Client: The target is a putative 3-methyladenine DNA glycosylase.

Target sequence: MAKRLGRRILSQPAVILAPQLLGKLLCRRTGQGILKYRIMETECYYGEEDTACHASKGKTQRTKVLYEKGGTSYVYLCYGMHCLFNVVSGKEGHPEAVLIRGVTGYNGPGKLTRAMKIDRSLNGEDMAGSRELWLEDDGCRPLYVTAKRVGIDYATEEYRDILWRFIVDDGRYKPAK

Starting minibinder: MKRHGLNKKEDKLYKKLLKLLRKQDKEEEEEEDDDDDDDESYPSAAEVFENFVEVNKGINYRQLMILYKIIEEFLQ

Here is the predicted structure of the unmutated complex.
């Protein structure tokens, strides 16, 4: 019934993958069992040309994961407090990713990673084959709305204004921002 | 003619991008026909793009050009 997302799907452009991930199950193996939460909110970050993307400042120790093959997890610590989880997308060598901003029950990117025990030890994990962190499709195809990405006032107008945030529209999920 | 709230120039670019995505989706589908799948539950890239434009009523020519360049680069 549920079908694991593989390399082909996860290597699509972030602008295609981001809305596709809405309704998919984010799966995390823990010592107490497998946690599965439905993705409700995503954001697309595209490459070095996207002034909101970490890669716009070039390839660094932090951003080198973004250049990995599609399906690689990119987990970084924000403000010294919150891990933020991204799915690297696109072709290897081209830095782009989908940020997971919310799942059922947890409408913040730091809230969901804490609830799912996702931290930097999973940075660089290959989700196409990982036994620790992966995505599943059980056929859920939710309606969604678009919005501007969050926390990118520093980006140029073109990338600040583009609606690359995707939010499930089911009358119950409420994004934090 | 306005489709999805697009002016003539935007609509032309939208149709060009959609045709490109549909061609790629068909090629991928043909490569997988040997495995006898009954139904693909994934929306195609073209379907995702169509829905994105439908939902994003304020999309303009520059934004469509960004999407076109992203897809064109990916497919090459």
């Amino acid at each position: 019934m549920a079908k694991r997302l593989g390399r082909r799907i996860l290597s699509q452009p972030a602008v295609i993958l981001a809305p596709q991930l809405l309704g998919k199950l984010l799966c995390r193996r823990t010592g107490q069992g497998i946690l599965k939460y439905r993705i409700m909110e995503t954001e697309c970050y595209y490459g070095e040309e996207d002034t909101a993307c970490h890669a716009s400042k070039g390839k660094t120790q932090r951003t080198k994961v973004l250049y990995e093959k599609g399906g690689t997890s990119y987990v970084y610590l924000c403000y010294g407090m919150h891990c933020l989880f991204n799915v690297v997308s696109g072709k290897e060598g081209h830095p782009e990713a989908v940020l997971i901003r919310g799942v059922t029950g947890y409408n913040g990117p730091g809230k969901l990673t804490r609830a799912m025990k996702i931290d930097r030890s999973l940075n660089g994990e290959d989700m196409a084959g990982s036994r620790e962190l992966w995505l599943e499709d059980d056929g859920c195809r939710p309606l969604y709305v678009t919005a501007k990405r969050v926390g990118i006032d520093y980006a140029t107008e073109e990338y600040r204004d583009i609606l690359w945030r995707f939010i499930v529209d089911d009358g119950r999920y409420k994004p934090a921002k | 003619m306005k489709r999805h709230g697009l002016n003539k120039k935007e609509d032309k670019l939208y149709k060009k991008l959609l045709k490109l995505l549909r061609k790629q989706d068909k090629e991928e589908e043909e490569e997988e026909d040997d495995d006898d799948d009954d139904d693909e539950s994934y929306p195609s890239a073209a379907e995702v793009f169509e829905n994105f434009v439908e939902v994003n009523k304020g999309i303009n020519y520059r934004q469509l050009m960004i999407l076109y360049k992203i897809i064109e680069e990916f497919l090459q």

Every structure and binding outcome here is computed, and none is measured.

Is changing the binder's phenylalanine 74 to valine good or bad for binding?

Consultant: Bad, with a large predicted loss. Phe74, on helix 4, lies against the target's Ser11, Gln12, Pro13 and Lys91. With valine, no reliable complex emerges, perhaps because it is too small to cover that patch.

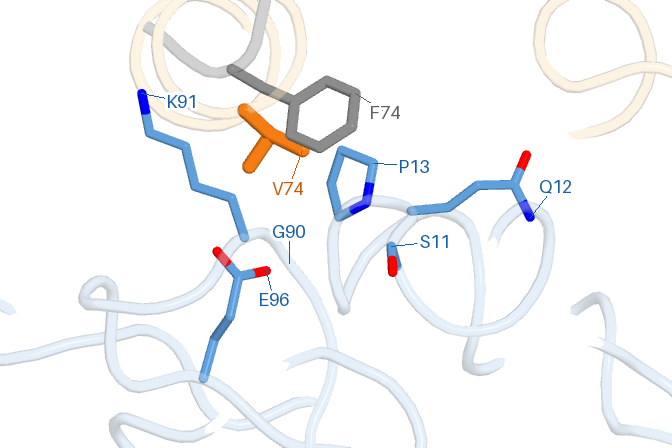
Phenylalanine 74 to valine near the target's Ser11, Gln12, Pro13 and Lys91, with the old side chain gray, the new orange and target residues blue. Dashes in these pictures mark polar contacts in a single prediction; a bond that most other predictions lack is treated as absent in the text.

Client: Does glutamate 73 to asparagine enhance affinity over the working design, still our starting sequence?

Consultant: Yes, predicted affinity is enhanced, and this becomes the working design. Glu73, on helix 4, hydrogen-bonds to the target's Tyr46, whereas the shorter, uncharged asparagine only grazes it. The contacts don't explain the gain.

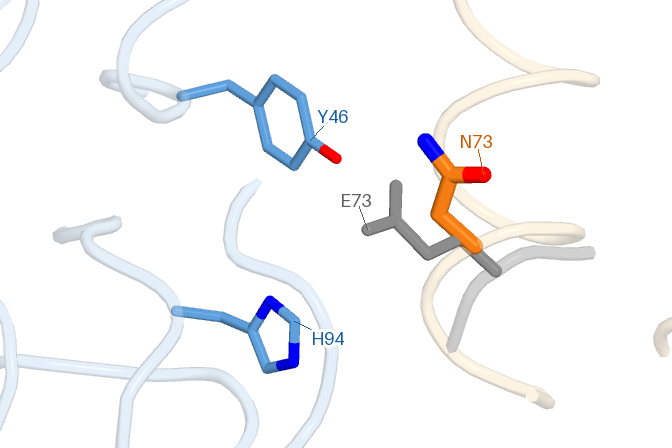
Glutamate 73 to asparagine, with the target's Tyr46 and His94.

Client: How does aspartate 36 to glutamate compare with the working design?

Consultant: It probably matches it, so Asp36 stays. This helix 2 aspartate has no steady partner. The longer glutamate forms a salt bridge with the target's Lys3, but that apparently adds little.

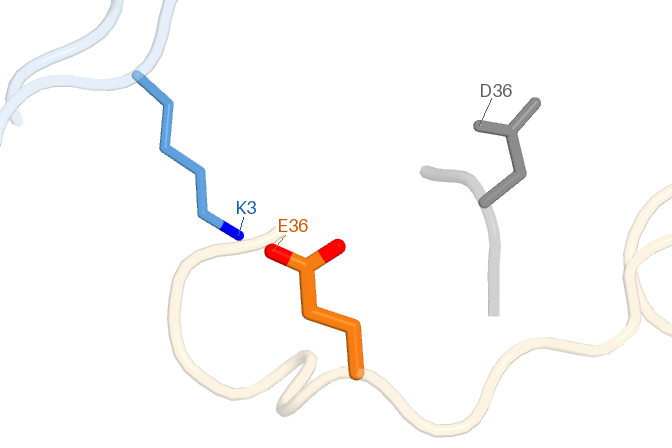
Aspartate 36 to glutamate near the target's Lys3, with the old binder overlaid on the new pose.

Client: Can the leucine 75 to histidine candidate out-bind the working design?

Consultant: No, it ties in the predictions, and leucine stays. Either side chain on helix 4 merely brushes the target's Lys91, so there seems little to gain or lose.

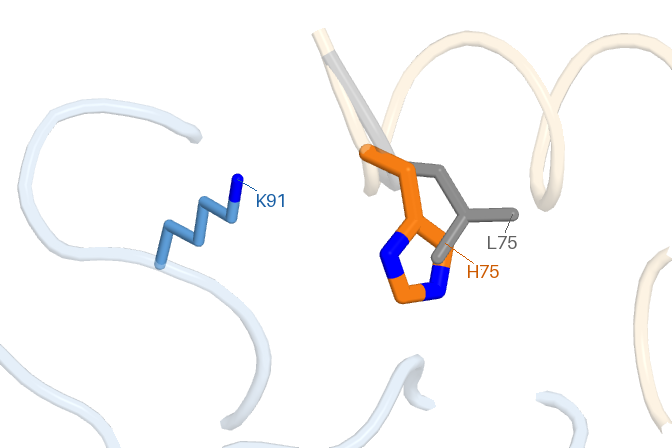
Leucine 75 to histidine beside the target's Lys91.

Client: What's the likely effect of valine 48 to phenylalanine?

Consultant: Likely a large loss in binding, so we keep valine. Val48, on helix 3, nestles against the target's Ile16, Pro19 and Gln20. Phenylalanine yields no trustworthy binding arrangement, suggesting that its ring is too bulky there.

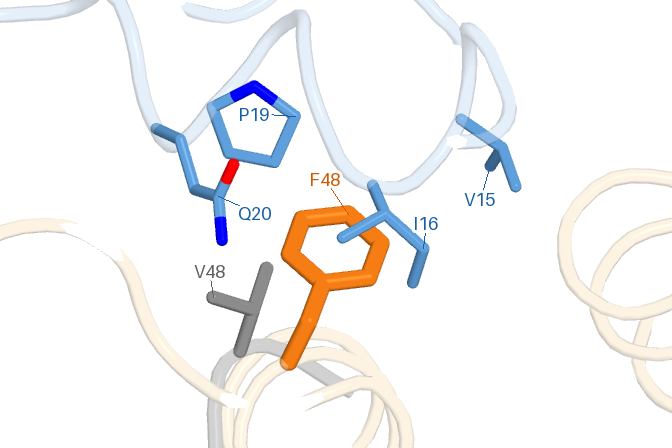
Valine 48 to phenylalanine, overlaid on the earlier pose, with the target's Val15, Ile16, Pro19 and Gln20.

Client: Is aspartate 37 to glutamine good or bad for binding?

Consultant: Neither, the predictions say, and aspartate remains. This helix 2 position makes no lasting target contact with either residue, which may be why its charge is dispensable.

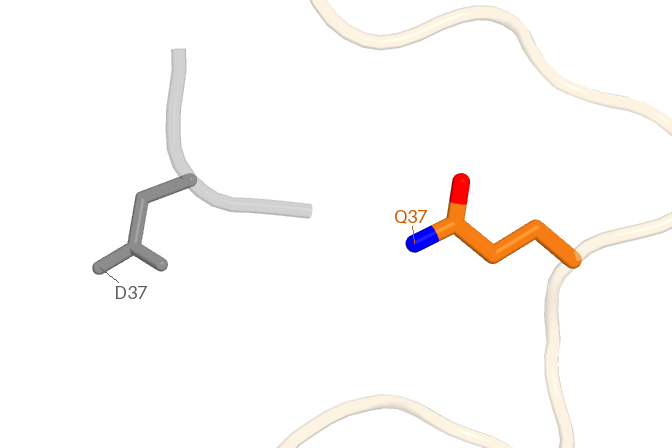
Aspartate 37 to glutamine, with the old binder overlaid on the new pose and no target residue close enough to draw.

Client: Does glutamate 32 to tryptophan give enhanced affinity?

Consultant: No, predicted affinity is comparable, so Glu32 stays. This loop residue rests against the target's Arg8 and forms a salt bridge with it. Tryptophan keeps the packing without the bridge, so the charge pairing looks optional.

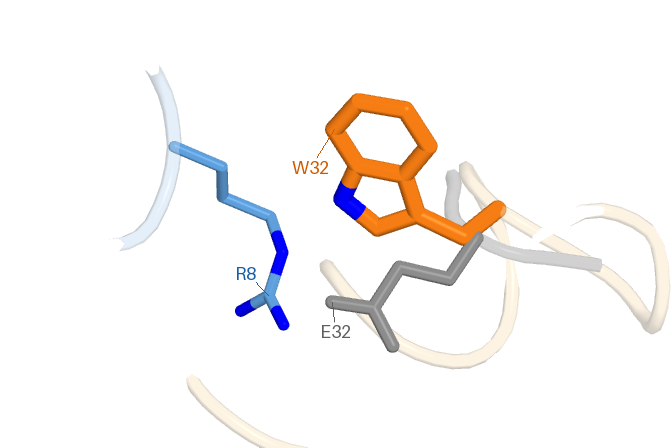
Glutamate 32 to tryptophan beside the target's Arg8.

Client: How do you rate phenylalanine 74 to tryptophan?

Consultant: It probably outperforms the working design, and replaces it. Like phenylalanine, tryptophan covers the target's Gln12, Pro13 and Lys91 and keeps a backbone hydrogen bond to Lys91. Contact with the target's Gly90 goes, but the ring NH can now hydrogen-bond to the backbone of its Ser11. The binder's Ile70 also gains contact with the target's Pro13. A large ring with a donor seems to suit this patch.

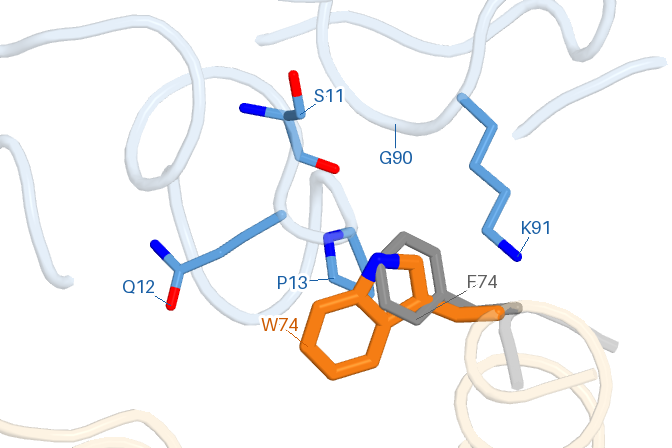
Phenylalanine 74 to tryptophan, with the target's Ser11, Gln12, Pro13, Gly90 and Lys91.

Client: Can leucine 67 to aspartate out-bind the working design?

Consultant: No, it is predicted to fall far short, and leucine stays. Leu67, on helix 4, sits against the target's Val15. Aspartate trades that for a hydrogen bond to the target's Trp164. Other contacts shift, with some gained, but the binder's Asn51 loses its hydrogen bond to the target's Tyr144, and Asn56 leaves the target's Leu163. Placing a charge on this nonpolar surface probably costs more than the new bond repays.

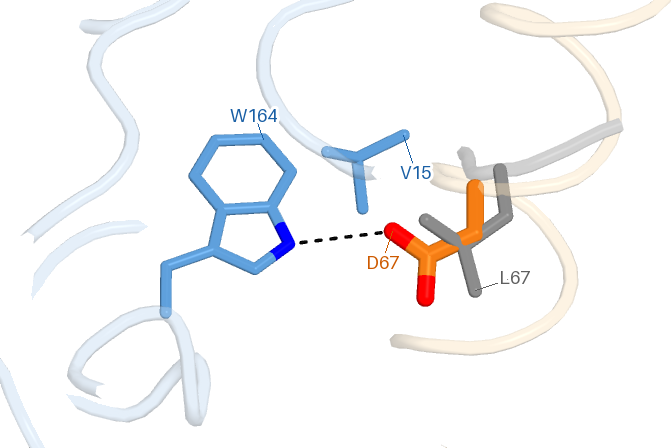
Leucine 67 to aspartate, with the target's Val15 and Trp164.

Client: What should I expect from tyrosine 42 to phenylalanine?

Consultant: Likely a gain in binding, and it is carried forward. The loop residue Tyr42 lies among the target's Leu5, Ile9, Lys24 and Asp137. Phenylalanine keeps those contacts and adds Gln20. The hydroxyl has no evident hydrogen-bond partner on the target, so removing it may let the ring settle better.

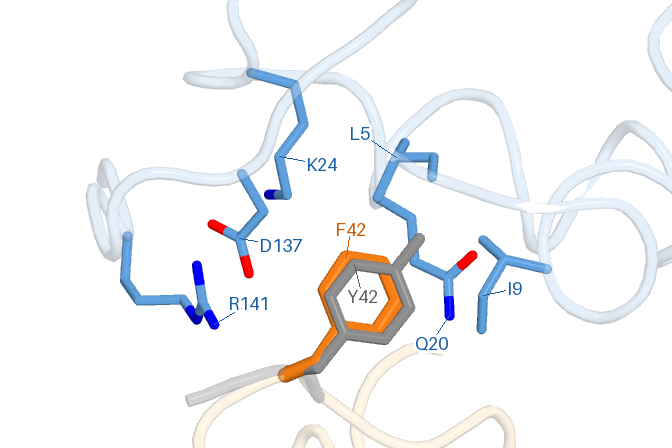
Tyrosine 42 to phenylalanine among the target's Leu5, Ile9, Gln20, Lys24, Asp137 and Arg141.

Client: Good or bad for binding: glutamate 32 to glutamine?

Consultant: Neither good nor bad, as modelled, so glutamate remains. The salt bridge to the target's Arg8 fades to a glancing contact, again suggesting that it contributes little.

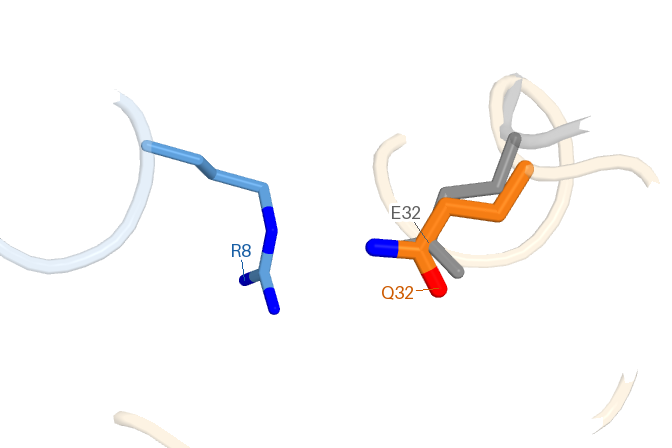
Glutamate 32 to glutamine near the target's Arg8.

Client: Is affinity enhanced by combining glutamate 32 to tyrosine, aspartate 37 to proline, serine 41 to proline and asparagine 73 to threonine?

Consultant: No, predicted affinity is diminished, and none is kept. Tyr32 gives up the salt bridge to the target's Arg8, Pro37 loses a faint touch on its Lys3, and Thr73 skims its His94 instead of Tyr46 and Lys91. In the loop, Pro41 loses serine's backbone hydrogen bond to the target's Arg141.

The binder's Asp39 and Glu40 gain contacts, but Phe42 parts from the target's Leu5, Gln20 and Lys24. Proline restricts the backbone and lacks an amide hydrogen, so the loop may be distorted, though no single substitution can be blamed.

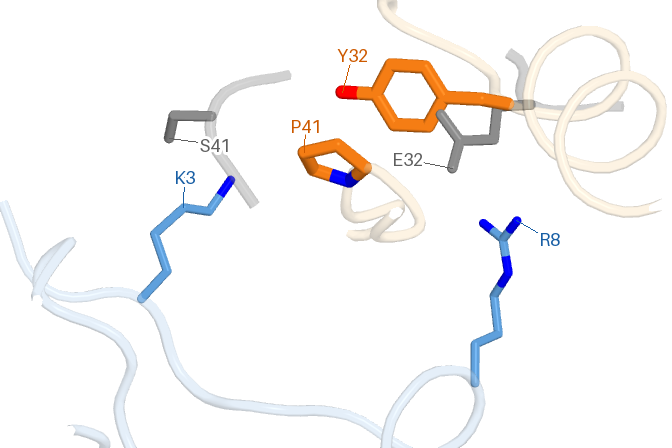
Serine 41 to proline and glutamate 32 to tyrosine near the target's Lys3 and Arg8, with the old binder overlaid on the new pose.

Client: How does a candidate with aspartate 36 to glutamate, serine 41 to glycine, valine 48 to threonine and glutamate 72 to lysine compare?

Consultant: It probably outperforms the working design, and all four are carried forward. Threonine, similar to valine in size, keeps the contacts with the target's Ile16, Pro19 and Gln20 and adds a hydrogen bond to Gln20. Gly41 preserves the backbone bond to the target's Arg141, while position 72, on helix 4, stays unengaged.

The binder's Glu36 and Asp39 gain salt bridges to the target's Arg8. Asp39 also meets the target's Ile9, while the binder's Ile71 leaves the target's Pro13. Threonine is a plausible contributor, but the credit cannot be assigned.

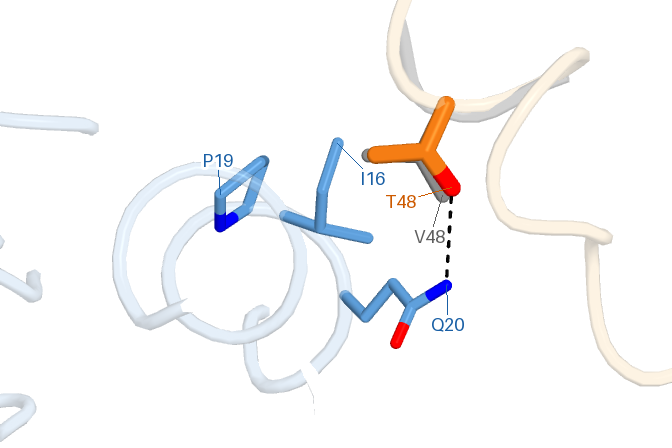
Valine 48 to threonine, with the target's Ile16, Pro19 and Gln20.

Client: Can glutamate 36 to serine, threonine 48 to aspartate, isoleucine 70 to alanine and tryptophan 74 to methionine together out-bind the working design?

Consultant: No, they fall far short in the predictions and are dropped. No dependable complex appears. The substitutions remove an acidic partner for the target's Arg8, put a charge by its Ile16 and Pro19, shrink the side chain against its Pro13, Tyr46 and Trp164, and remove the ring by its Ser11. Their effects cannot be separated.

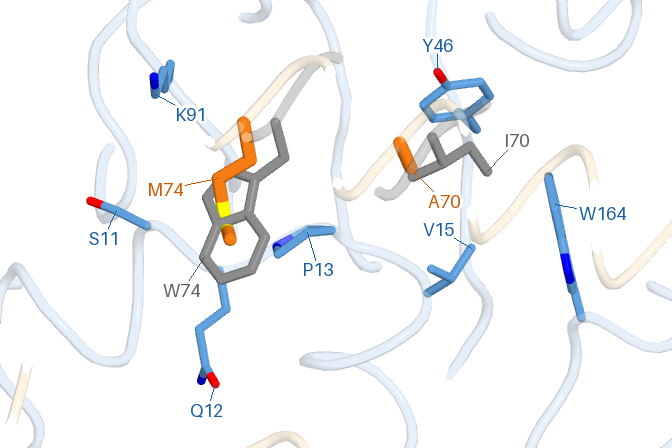
Tryptophan 74 to methionine and isoleucine 70 to alanine, with target residues including Ser11, Pro13, Tyr46, Lys91 and Trp164.

Client: What's the likely effect of serine 44 to threonine?

Consultant: Likely no real change in binding, so serine stays. Both only graze the target's Gln20 from the loop. The binder's Asp39 loses contact with the target's Ile9, at no apparent cost.

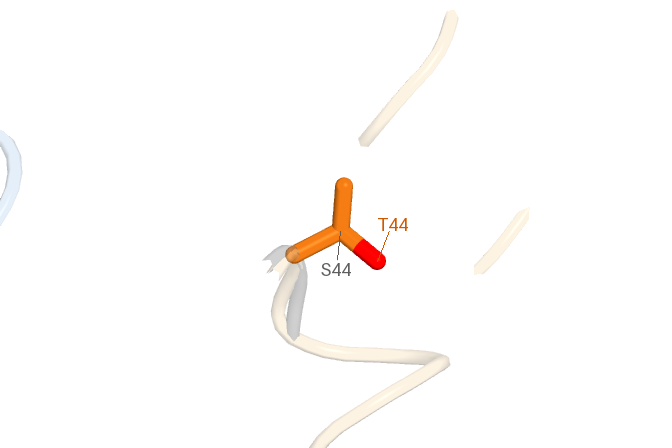
Serine 44 to threonine, with no target residue close enough to draw.

Client: Is glutamate 32 to alanine good or bad for binding?

Consultant: Neither, as computed, and glutamate stays. In this working design Glu32 no longer has a steady target contact, and alanine makes none either.

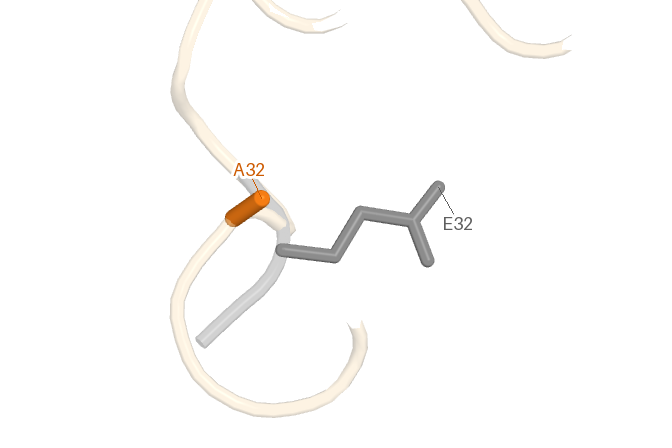
Glutamate 32 to alanine, with no target residue close enough to draw.

Client: Does glutamate 28 to leucine enhance affinity?

Consultant: No, predicted affinity is comparable, so we retain Glu28. On helix 1, leucine replaces a salt bridge to the target's Arg8 with simple packing, and the binder's Asp39 loses contact with the target's Ile9. Nearby acidic residues may make this bridge redundant.

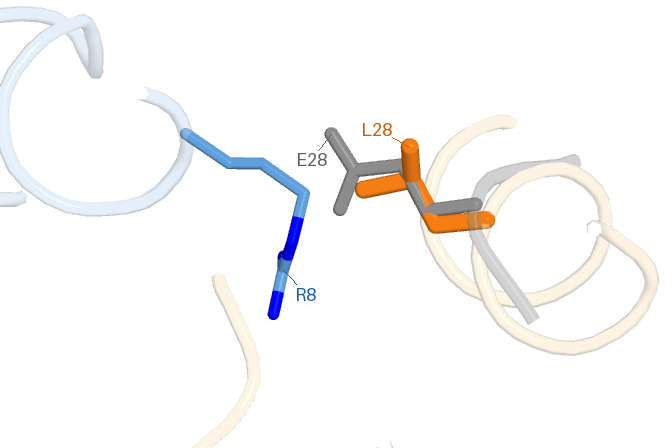
Glutamate 28 to leucine beside the target's Arg8.

Client: Which design is best overall?

Consultant: The one carrying Glu36, Gly41, Phe42, Thr48, Lys72, Asn73 and Trp74. It is predicted to bind far better than the start, with a confidently modelled interface.

Final sequence: MKRHGLNKKEDKLYKKLLKLLRKQDKEEEEEEDDDEDDDEGFPSAAETFENFVEVNKGINYRQLMILYKIIKNWLQ

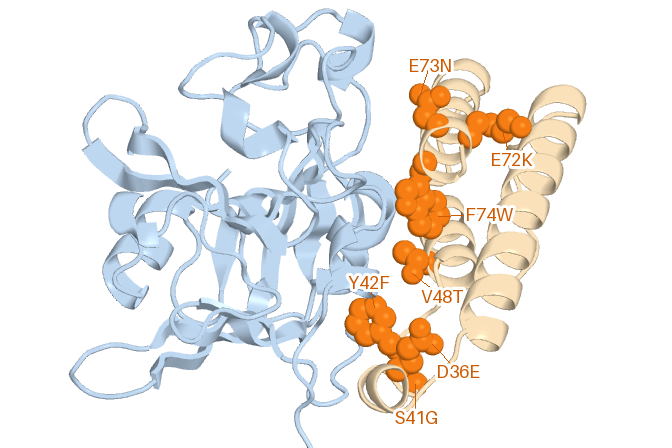
The final complex, with the target pale blue, the binder pale orange and side chains that differ from the start as orange spheres.

Client: What does this target want from a binder?

Consultant: The predictions favor a large aromatic at binder position 74, especially tryptophan, which can hydrogen-bond to the target's Ser11 backbone. They favor phenylalanine at 42 by the target's Leu5 and Ile9, compact valine or threonine at 48 by its Ile16 and Gln20, and nonpolar leucine at 67 against its Val15. Asparagine is preferred to glutamate at 73, and in the final model it hydrogen-bonds to the target's Tyr46.

The binder's Phe52, Val55, Ile66 and Ile70 add nonpolar packing, though none is varied alone. Individual salt bridges to the target's Lys3 or Arg8 seem to matter little.

The predictions argue against a small side chain at 74, bulk at 48 and a negative charge at 67, and, less certainly, against prolines that could disturb the loop holding Phe42.